A nanobody against DNA gyrase subunit A

The chemical problem at this site on Pseudonocardia DNA gyrase subunit A was that its helices mixed leucines and isoleucines with glutamates, aspartate and arginines. A binder had to cover the nonpolar surface while leaving the neighboring charges with either water or a partner.

Target sequence: MRPEGPQFSPEEHAEQLRLARERLAQLESLDLALGRWREVVEAIAASANRAEAVAALRGLLGVDENGAHSIVQLQWARLTRDTVGHIRQEIEEIRRDIDQLGG

Starting nanobody: QVQLQESGGGLVQPGGSLRLSCAASGLTSSTKYLGWFRQAPGKEREFVAMISRGSGVADYADSVKGRFTISRDNGKNTVYLQMDSLKPEDTAVYYCAAGTRSAVYFYYAQFIDSWGQGTQVTVSS

Predicted structure:
Amino acid sequence: MRPEGPQFSPEEHAEQLRLARERLAQLESLDLALGRWREVVEAIAASANRAEAVAALRGLLGVDENGAHSIVQLQWARLTRDTVGHIRQEIEEIRRDIDQLGG
Amino acid sequence: QVQLQESGGGLVQPGGSLRLSCAASGLTSSTKYLGWFRQAPGKEREFVAMISRGSGVADYADSVKGRFTISRDNGKNTVYLQMDSLKPEDTAVYYCAAGTRSAVYFYYAQFIDSWGQGTQVTVSS
């Protein structure tokens, strides 16, 4: 069970690192929102439209626009403890991949 | 044995919409991601979208963000790709894909473990 990534080409390596960092930021935004889900629901419900909700969540949680959009699209079924657990596992997994990619 | 069957392709005008489906069978606990790639004539197969089987969190190629939405049917392991605001450059054969590795590997075709046979999407005036 040695944690070795397969060989990426130099072009793939740089792009994979960029993509991995973007996905990490998204997952961390979702994890934060799920931990404060009552505040998130209240902020969305108080907003007149989606654009206001995105802006409110950026202010409330300090997340970027991509993170805020991901949170607004969050399905209620994702509040379960299994889903939160999977998100945290995926965060840890991608952090290891970023380390292996030299990031 | 993982088997993937795509459907829903067709001919559509620019600005139109299509919804692709992928029926997956034989998935094991080692299958972590499902998603879509596409291949235009004369080009390599490129990543379009993925969704985690565990978290349900999706990701998209930059060229389709905001226009395409990947989703899944929790009970049937069916994956969907809703394609809105279609452009001629979206013309391609679309392939359902299944991966057993972490998300960073799903972005490139050489690391995909299983493929469907593909469904043609043509966007033309």
């Amino acid at each position: 069970m040695r944690p070795e990534g397969p060989q990426f080409s130099p072009e793939e390596h740089a792009e994979q690192l960029r993509l991995a960092r973007e996905r990490l930021a998204q997952l961390e935004s979702l994890d934060l929102a799920l931990g404060r889900w009552r505040e998130v629901v209240e902020a969305i419900a108080a907003s007149a439209n989606r654009a206001e909700a995105v802006a409110a969540l950026r202010g409330l949680l300090g997340v970027d626009e991509n993170g805020a959009h991901s949170i607004v699209q969050l399905q209620w079924a994702r509040l379960t403890r299994d889903t939160v657990g999977h998100i945290r596992q995926e965060i840890e997994e991608i952090r290891r991949d970023i380390d292996q990619l030299g990031g | 044995q993982v088997q993937l069957q795509e459907s829903g392709g067709g001919l559509v005008q620019p600005g139109g919409s299509l919804r692709l489906s992928c029926a997956a069978s034989g998935l094991t606990s080692s299958t972590k991601y499902l998603g879509w790639f596409r291949q235009a004539p004369g080009k390599e197969r490129e990543f379009v979208a993925m969704i985690s089987r565990g978290s349900g969190v999706a990701d998209y190629a930059d060229s389709v963000k905001g226009r395409f939405t990947i989703s899944r049917d929790n009970g049937k392991n069916t994956v969907y790709l809703q394609m809105d605001s279609l452009k001629p450059e979206d013309t391609a054969v679309y392939y359902c894909a299944a991966g057993t590795r972490s998300a960073v590997y799903f972005y490139y075709a050489q690391f995909i473990d299983s493929w469907g046979q593909g469904t043609q999407v043509t966007v033309s005036s």

All structures and binding outcomes described here were computational predictions, and none came from an experiment. Residues are numbered sequentially along each chain, without an antibody numbering scheme.

In the starting model, the binder's CDR2 lay against target L27, L30, H86 and I87 and hydrogen-bonded to R23, Q26 and E90. CDR3 reached from target P6 and F8 across Q16 and A20 to I94 and D97, while CDR1 and the framework added salt bridges. A script chose the mutations, making each variant from the best design so far, called the template.

1. The predicted effect of S55D with Y108P on binding was severely detrimental. Binder S55 had rested against target H86 and I87 and hydrogen-bonded to E90, while binder Y108 had covered target E12 and Q16. The variant could not be placed reliably. Aspartate may have been repelled by E90, or proline may have distorted CDR3, but the two effects could not be separated.

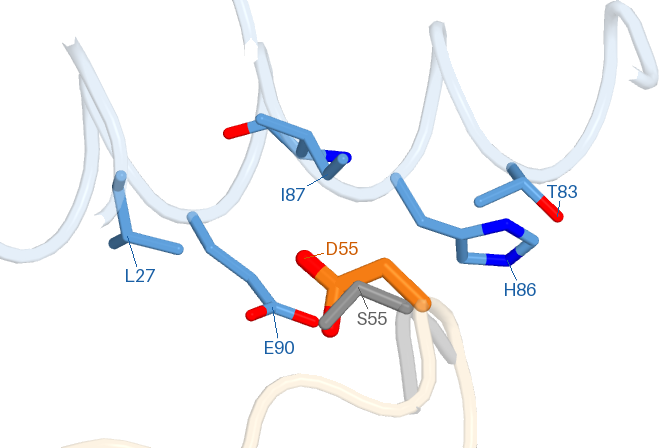
S55D laid onto the template's pose, with the old side chain gray, the new one orange, and target residues including H86, I87 and E90 blue. Throughout, dashed lines are the polar contacts of just the one model drawn; the text counts only contacts that most of the models share.

2. Against the target, S55K made for a far worse predicted binder. No credible complex emerged, even though lysine is opposite in charge to target E90. This time serine was the only residue replaced, suggesting that its small size and hydrogen bonding suited the space beside target H86 and I87 better than a long cation did.

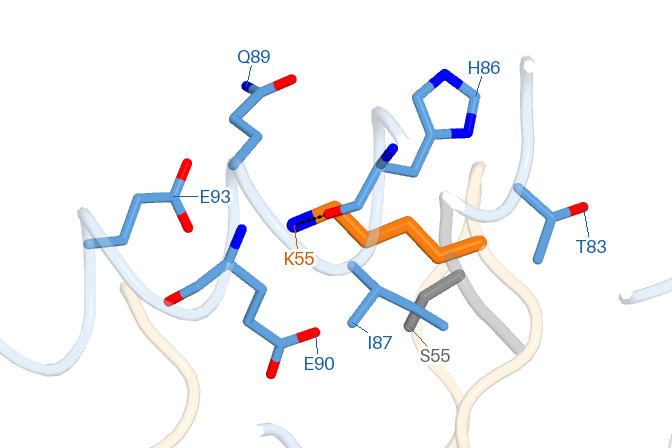
S55K beside target H86, I87, E90 and E93.

3. Taken on its own, S52G appeared binding-neutral in the model, and the template was kept. The binder's serine had hydrogen-bonded to target E90, whereas glycine only grazed target R23. Binder Y33 now lay against E90 and hydrogen-bonded to it, which may have made up for the missing hydroxyl.

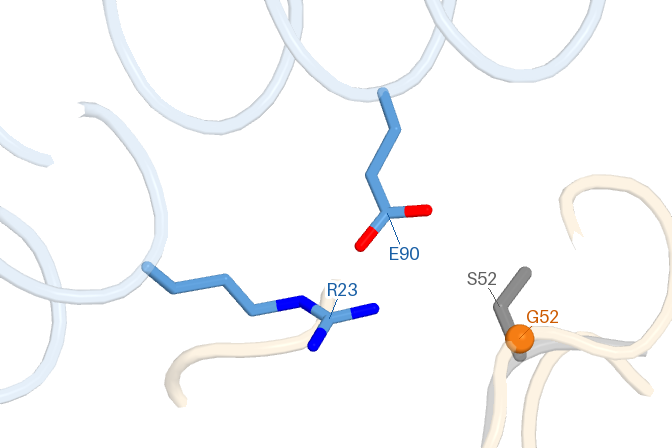
S52G with target R23 and E90.

4. Predicted engagement of the target by the V104I variant persisted essentially unchanged, so valine stayed. In CDR3, it had contacted target A20, I94 and D97 and made a backbone hydrogen bond to Q16. Isoleucine kept A20 and D97 and reached target F8, but gave up I94 and the hydrogen bond, apparently an even trade.

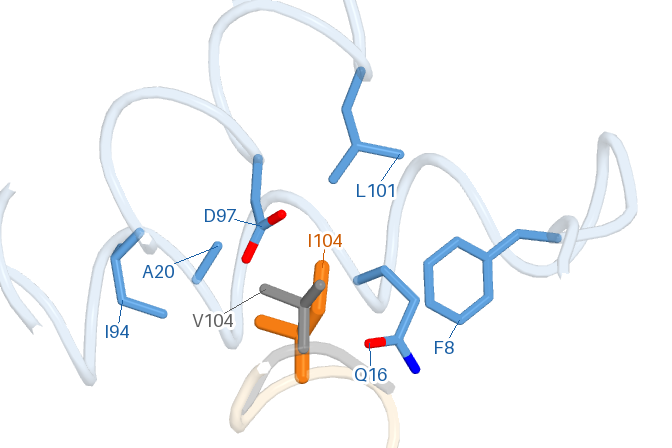
V104I among target F8, Q16, A20, I94 and D97.

5. The computed effect of G54A with Y105N on binding was neutral, and neither was retained. In CDR2, alanine settled against target H86, which glycine had only brushed. In CDR3, asparagine lost the tyrosine's packing against target P6 and F8 and scarcely reached Q16. Either both changes mattered little, or a gain offset a loss.

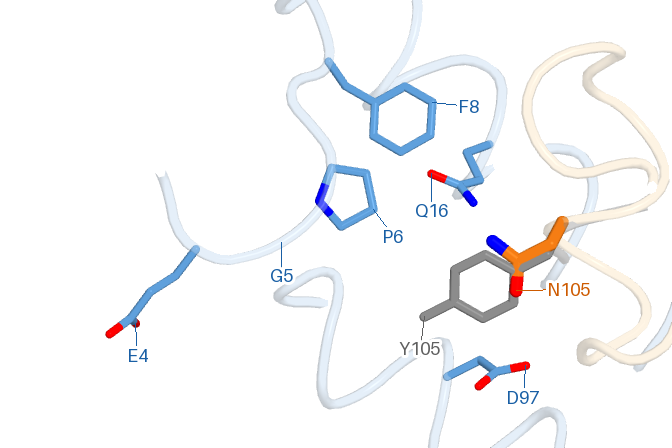
Y105N with target P6, F8, Q16 and D97.

6. Against the target, V57R made for a much poorer binder in the prediction. This CDR2 valine had nestled against target L27 and L30, with its backbone hydrogen-bonded to R23. The arginine variant had no dependable binding geometry. A likely reason was the cost of putting a large positive group on a nonpolar patch flanked by target R23 and R78.

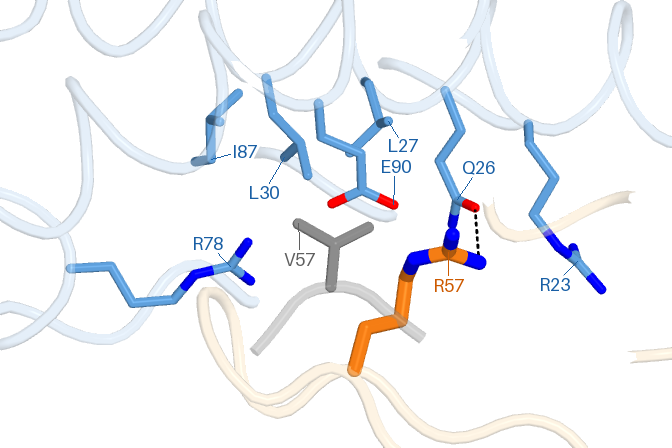
V57R among target R23, L27, L30 and R78.

7. Taken together, S52L and D59E appeared to disfavor predicted binding strongly. Binder S52 had hydrogen-bonded to target E90, and binder D59 had lightly touched target R23. The new complex was too uncertain to yield contacts. Since glycine had been tolerated at 52, crowding by leucine seemed more plausible than loss of the hydroxyl, although the longer acid at 59 could also have been responsible.

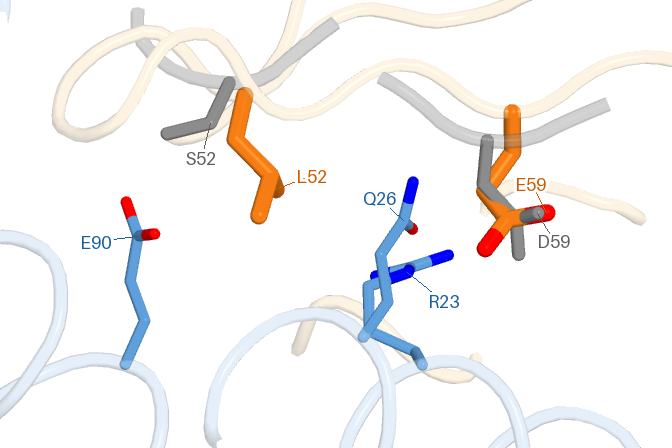
S52L and D59E with target R23, Q26 and E90.

8. Modelled engagement of the target by the variant carrying S55N and A58R waned sharply. Binder S55 had fitted against target H86, I87 and E90, and the backbone of binder A58 had bonded to target Q26. No trustworthy pose remained. The result fitted a need for a small residue at 55, but the arginine at 58 prevented a firm assignment.

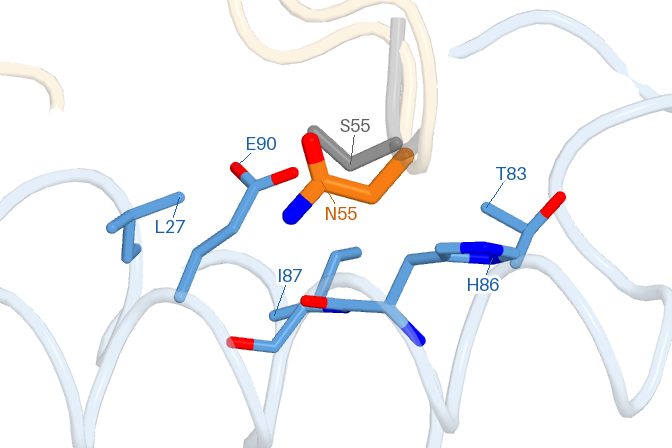
S55N laid onto the template's pose, near target T83, H86, I87 and E90.

9. The predicted effect of V57I on binding was favorable, and this variant became the template. Isoleucine preserved the backbone hydrogen bond to target R23 and the packing against L27 and L30, and also reached I87. One extra carbon probably filled this nonpolar patch better, without the charge that arginine had brought. Elsewhere, binder Y33 engaged target E90 and binder M50 met target R23, while binder V104 lost target I94.

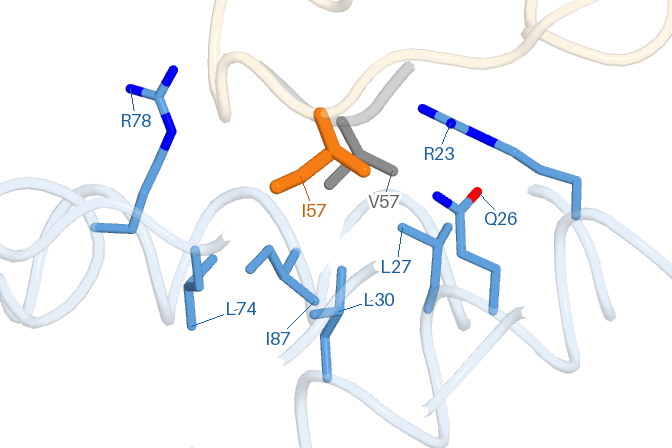
V57I with target R23, L27, L30 and I87.

10. Against the target, G54R made for an essentially unchanged binder in the calculation, and glycine stayed. Arginine kept the backbone hydrogen bond to target H86, lay along H86 and E90, and formed salt bridges with E90 and E93. However, binder Y33 lost its hold on E90. That exchange, along with the cost of desolvating the charges, may have cancelled the benefit.

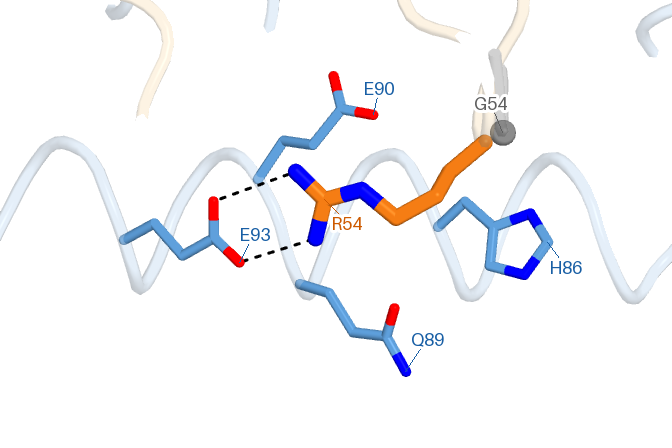
G54R with target H86, Q89, E90 and E93.

11. Taken as a pair, Y105F and F111H appeared to favor binding in the model, and both entered the template. Binder Y105 had by now only skimmed target Q16 and D97, whereas phenylalanine packed against D97. Histidine at 111 kept target F8 but lost P3. Binder V104 also gained packing against target Q16 and I94, though binder Y108 lost a hydrogen bond to the Q16 backbone. CDR3 may have seated better overall, but neither mutation could be credited alone.

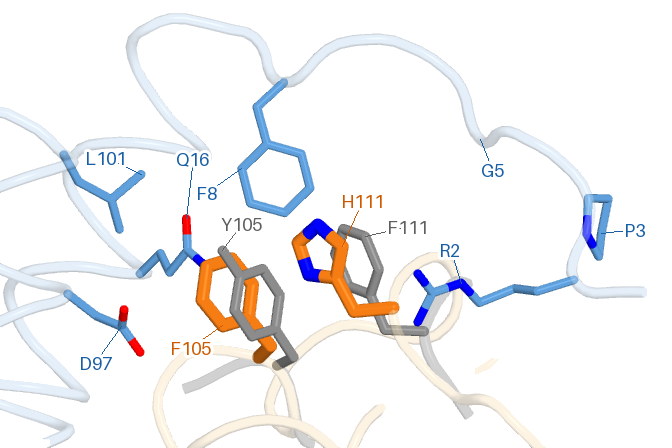
Y105F and F111H with target P3, F8, Q16, D97 and L101.

12. Computed engagement of the target by the V104Y variant remained about the same, leaving the template as it was. Tyrosine retained the valine's contacts with target Q16, A20 and D97, and exchanged I94 for I98 and L101 farther along the helix. As with isoleucine, a larger side chain seemed to redistribute the packing without improving it.

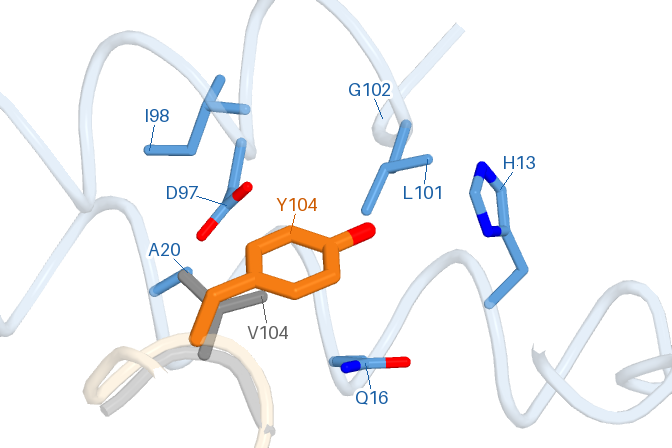
V104Y among target Q16, A20, D97, I98 and L101.

13. The effect of Y108F on predicted binding was detrimental, and it was not kept. Tyrosine had lain against target F8 and Q16, while phenylalanine lay along E12, E15, Q16 and L19. Neighboring contacts suffered: binder V104 lost target I94, binder F105 lost target D97, and binder Y107 lost its hydrogen bond to the backbone of target L19. A wholly nonpolar ring may have suited this acidic, polar surface poorly and shifted the loop.

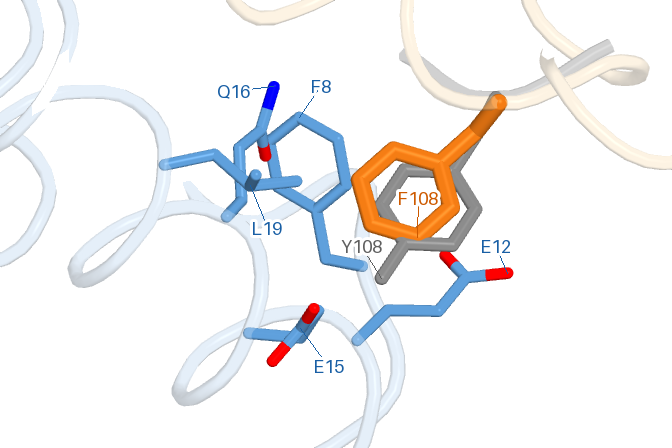
Y108F with target F8, E12, E15, Q16 and L19.

14. Against the target, D59F with H111A made for a worse predicted binder, and both were dropped. Phenylalanine spread over target R23, Q26 and L27, where aspartate had contacted only R23. Alanine lost the histidine's contact with target F8 and hardly reached P6. The backbone hydrogen bonds also rearranged, with binder G54, I57 and A58 losing theirs while S55 and A103 gained others. Disturbance of CDR2 was a plausible cause, though the change at 111 could have contributed.

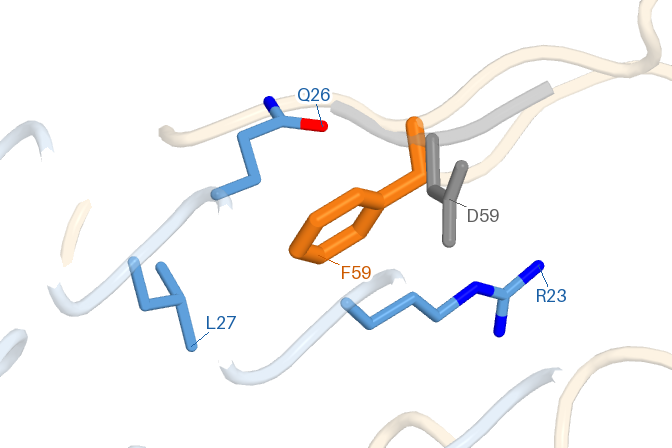
D59F beside target R23, Q26 and L27.

15. Taken on its own, F105S appeared to disfavor binding greatly in the model, so phenylalanine stayed. The ring had rested on target D97, but serine found no lasting contact. Binder V104 lost target I94 and its hydrogen bond to Q16, and binder Y107 lost its bond to target L19. The ring may have braced CDR3 in this template. Asparagine had been tolerated here earlier, alongside G54A, so any need for a ring seemed to depend on the surrounding sequence.

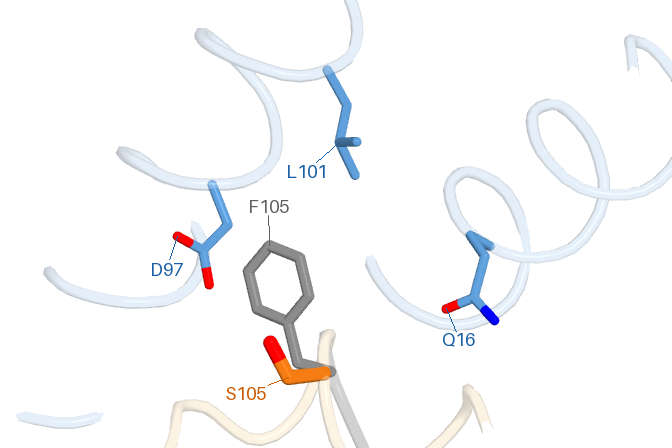
F105S with target Q16, D97 and L101.

16. Predicted engagement of the target by the K32A variant held about steady, and the template kept its lysine. This CDR1 residue had formed a salt bridge with target E93, and alanine made no persistent contact in its place. The ion pair was probably worth little, as is common when water competes for both charges.

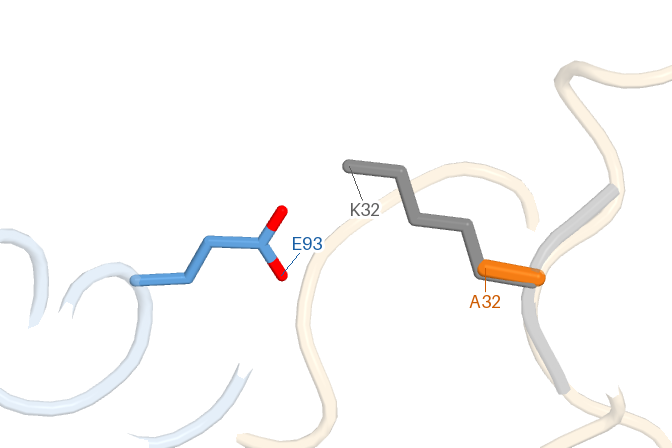
K32A opposite target E93.

17. The computed effect of Y108R on binding was favorable, and the mutation was carried forward. Where tyrosine had leaned on target F8 and Q16, arginine ran along E12 and Q16, forming a salt bridge with the first and a hydrogen bond with the second. Binder S102, A103 and Y107 gained packing against target E93, I94 and A20, respectively, while binder Q110 and H111 released target F8. Set beside the phenylalanine result, this suggested that the position rewarded hydrogen-bond donors and positive charge.

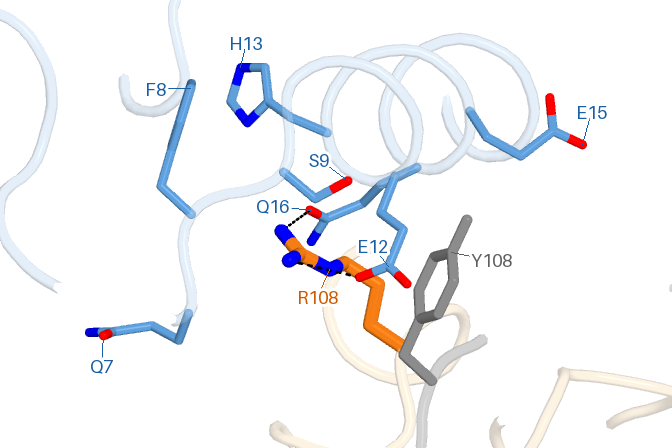
Y108R with target F8, E12, E15 and Q16.

The best design overall carried V57I, Y105F, Y108R and F111H. It was predicted to bind far better than the starting nanobody, and its interface was modelled with confidence.

Final sequence: QVQLQESGGGLVQPGGSLRLSCAASGLTSSTKYLGWFRQAPGKEREFVAMISRGSGIADYADSVKGRFTISRDNGKNTVYLQMDSLKPEDTAVYYCAAGTRSAVFFYRAQHIDSWGQGTQVTVSS

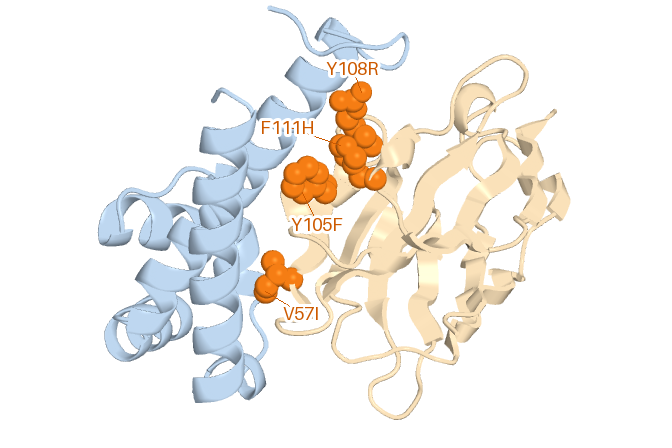
The whole final complex, with the target pale blue, the binder pale orange and the side chains that differ from the start as orange spheres.

In CDR2, the predictions favored a branched hydrophobic side chain at binder position 57, with isoleucine filling the patch formed by target L27, L30 and I87. They also favored keeping the small serine at 55. Arginine at 57 and lysine at 55 were each very costly. Every variant with another replacement at 55, leucine at 52, or a change at 58 or 59 also fared worse, though these were tested only in pairs.

In CDR3, the predictions favored arginine at 108 against target E12 and Q16, and phenylalanine at 105 against target D97 and L101. Valine was sufficient at 104, between target A20 and I94, and the separate value of binder H111 remained unknown. The changes to avoid were a purely nonpolar ring at 108 and, in the improved loop, serine at 105. Adding or removing salt bridges around target E90 and E93 made little predicted difference. Overall, the models preferred close nonpolar packing, with charge added where it met a partner and left the central contacts intact.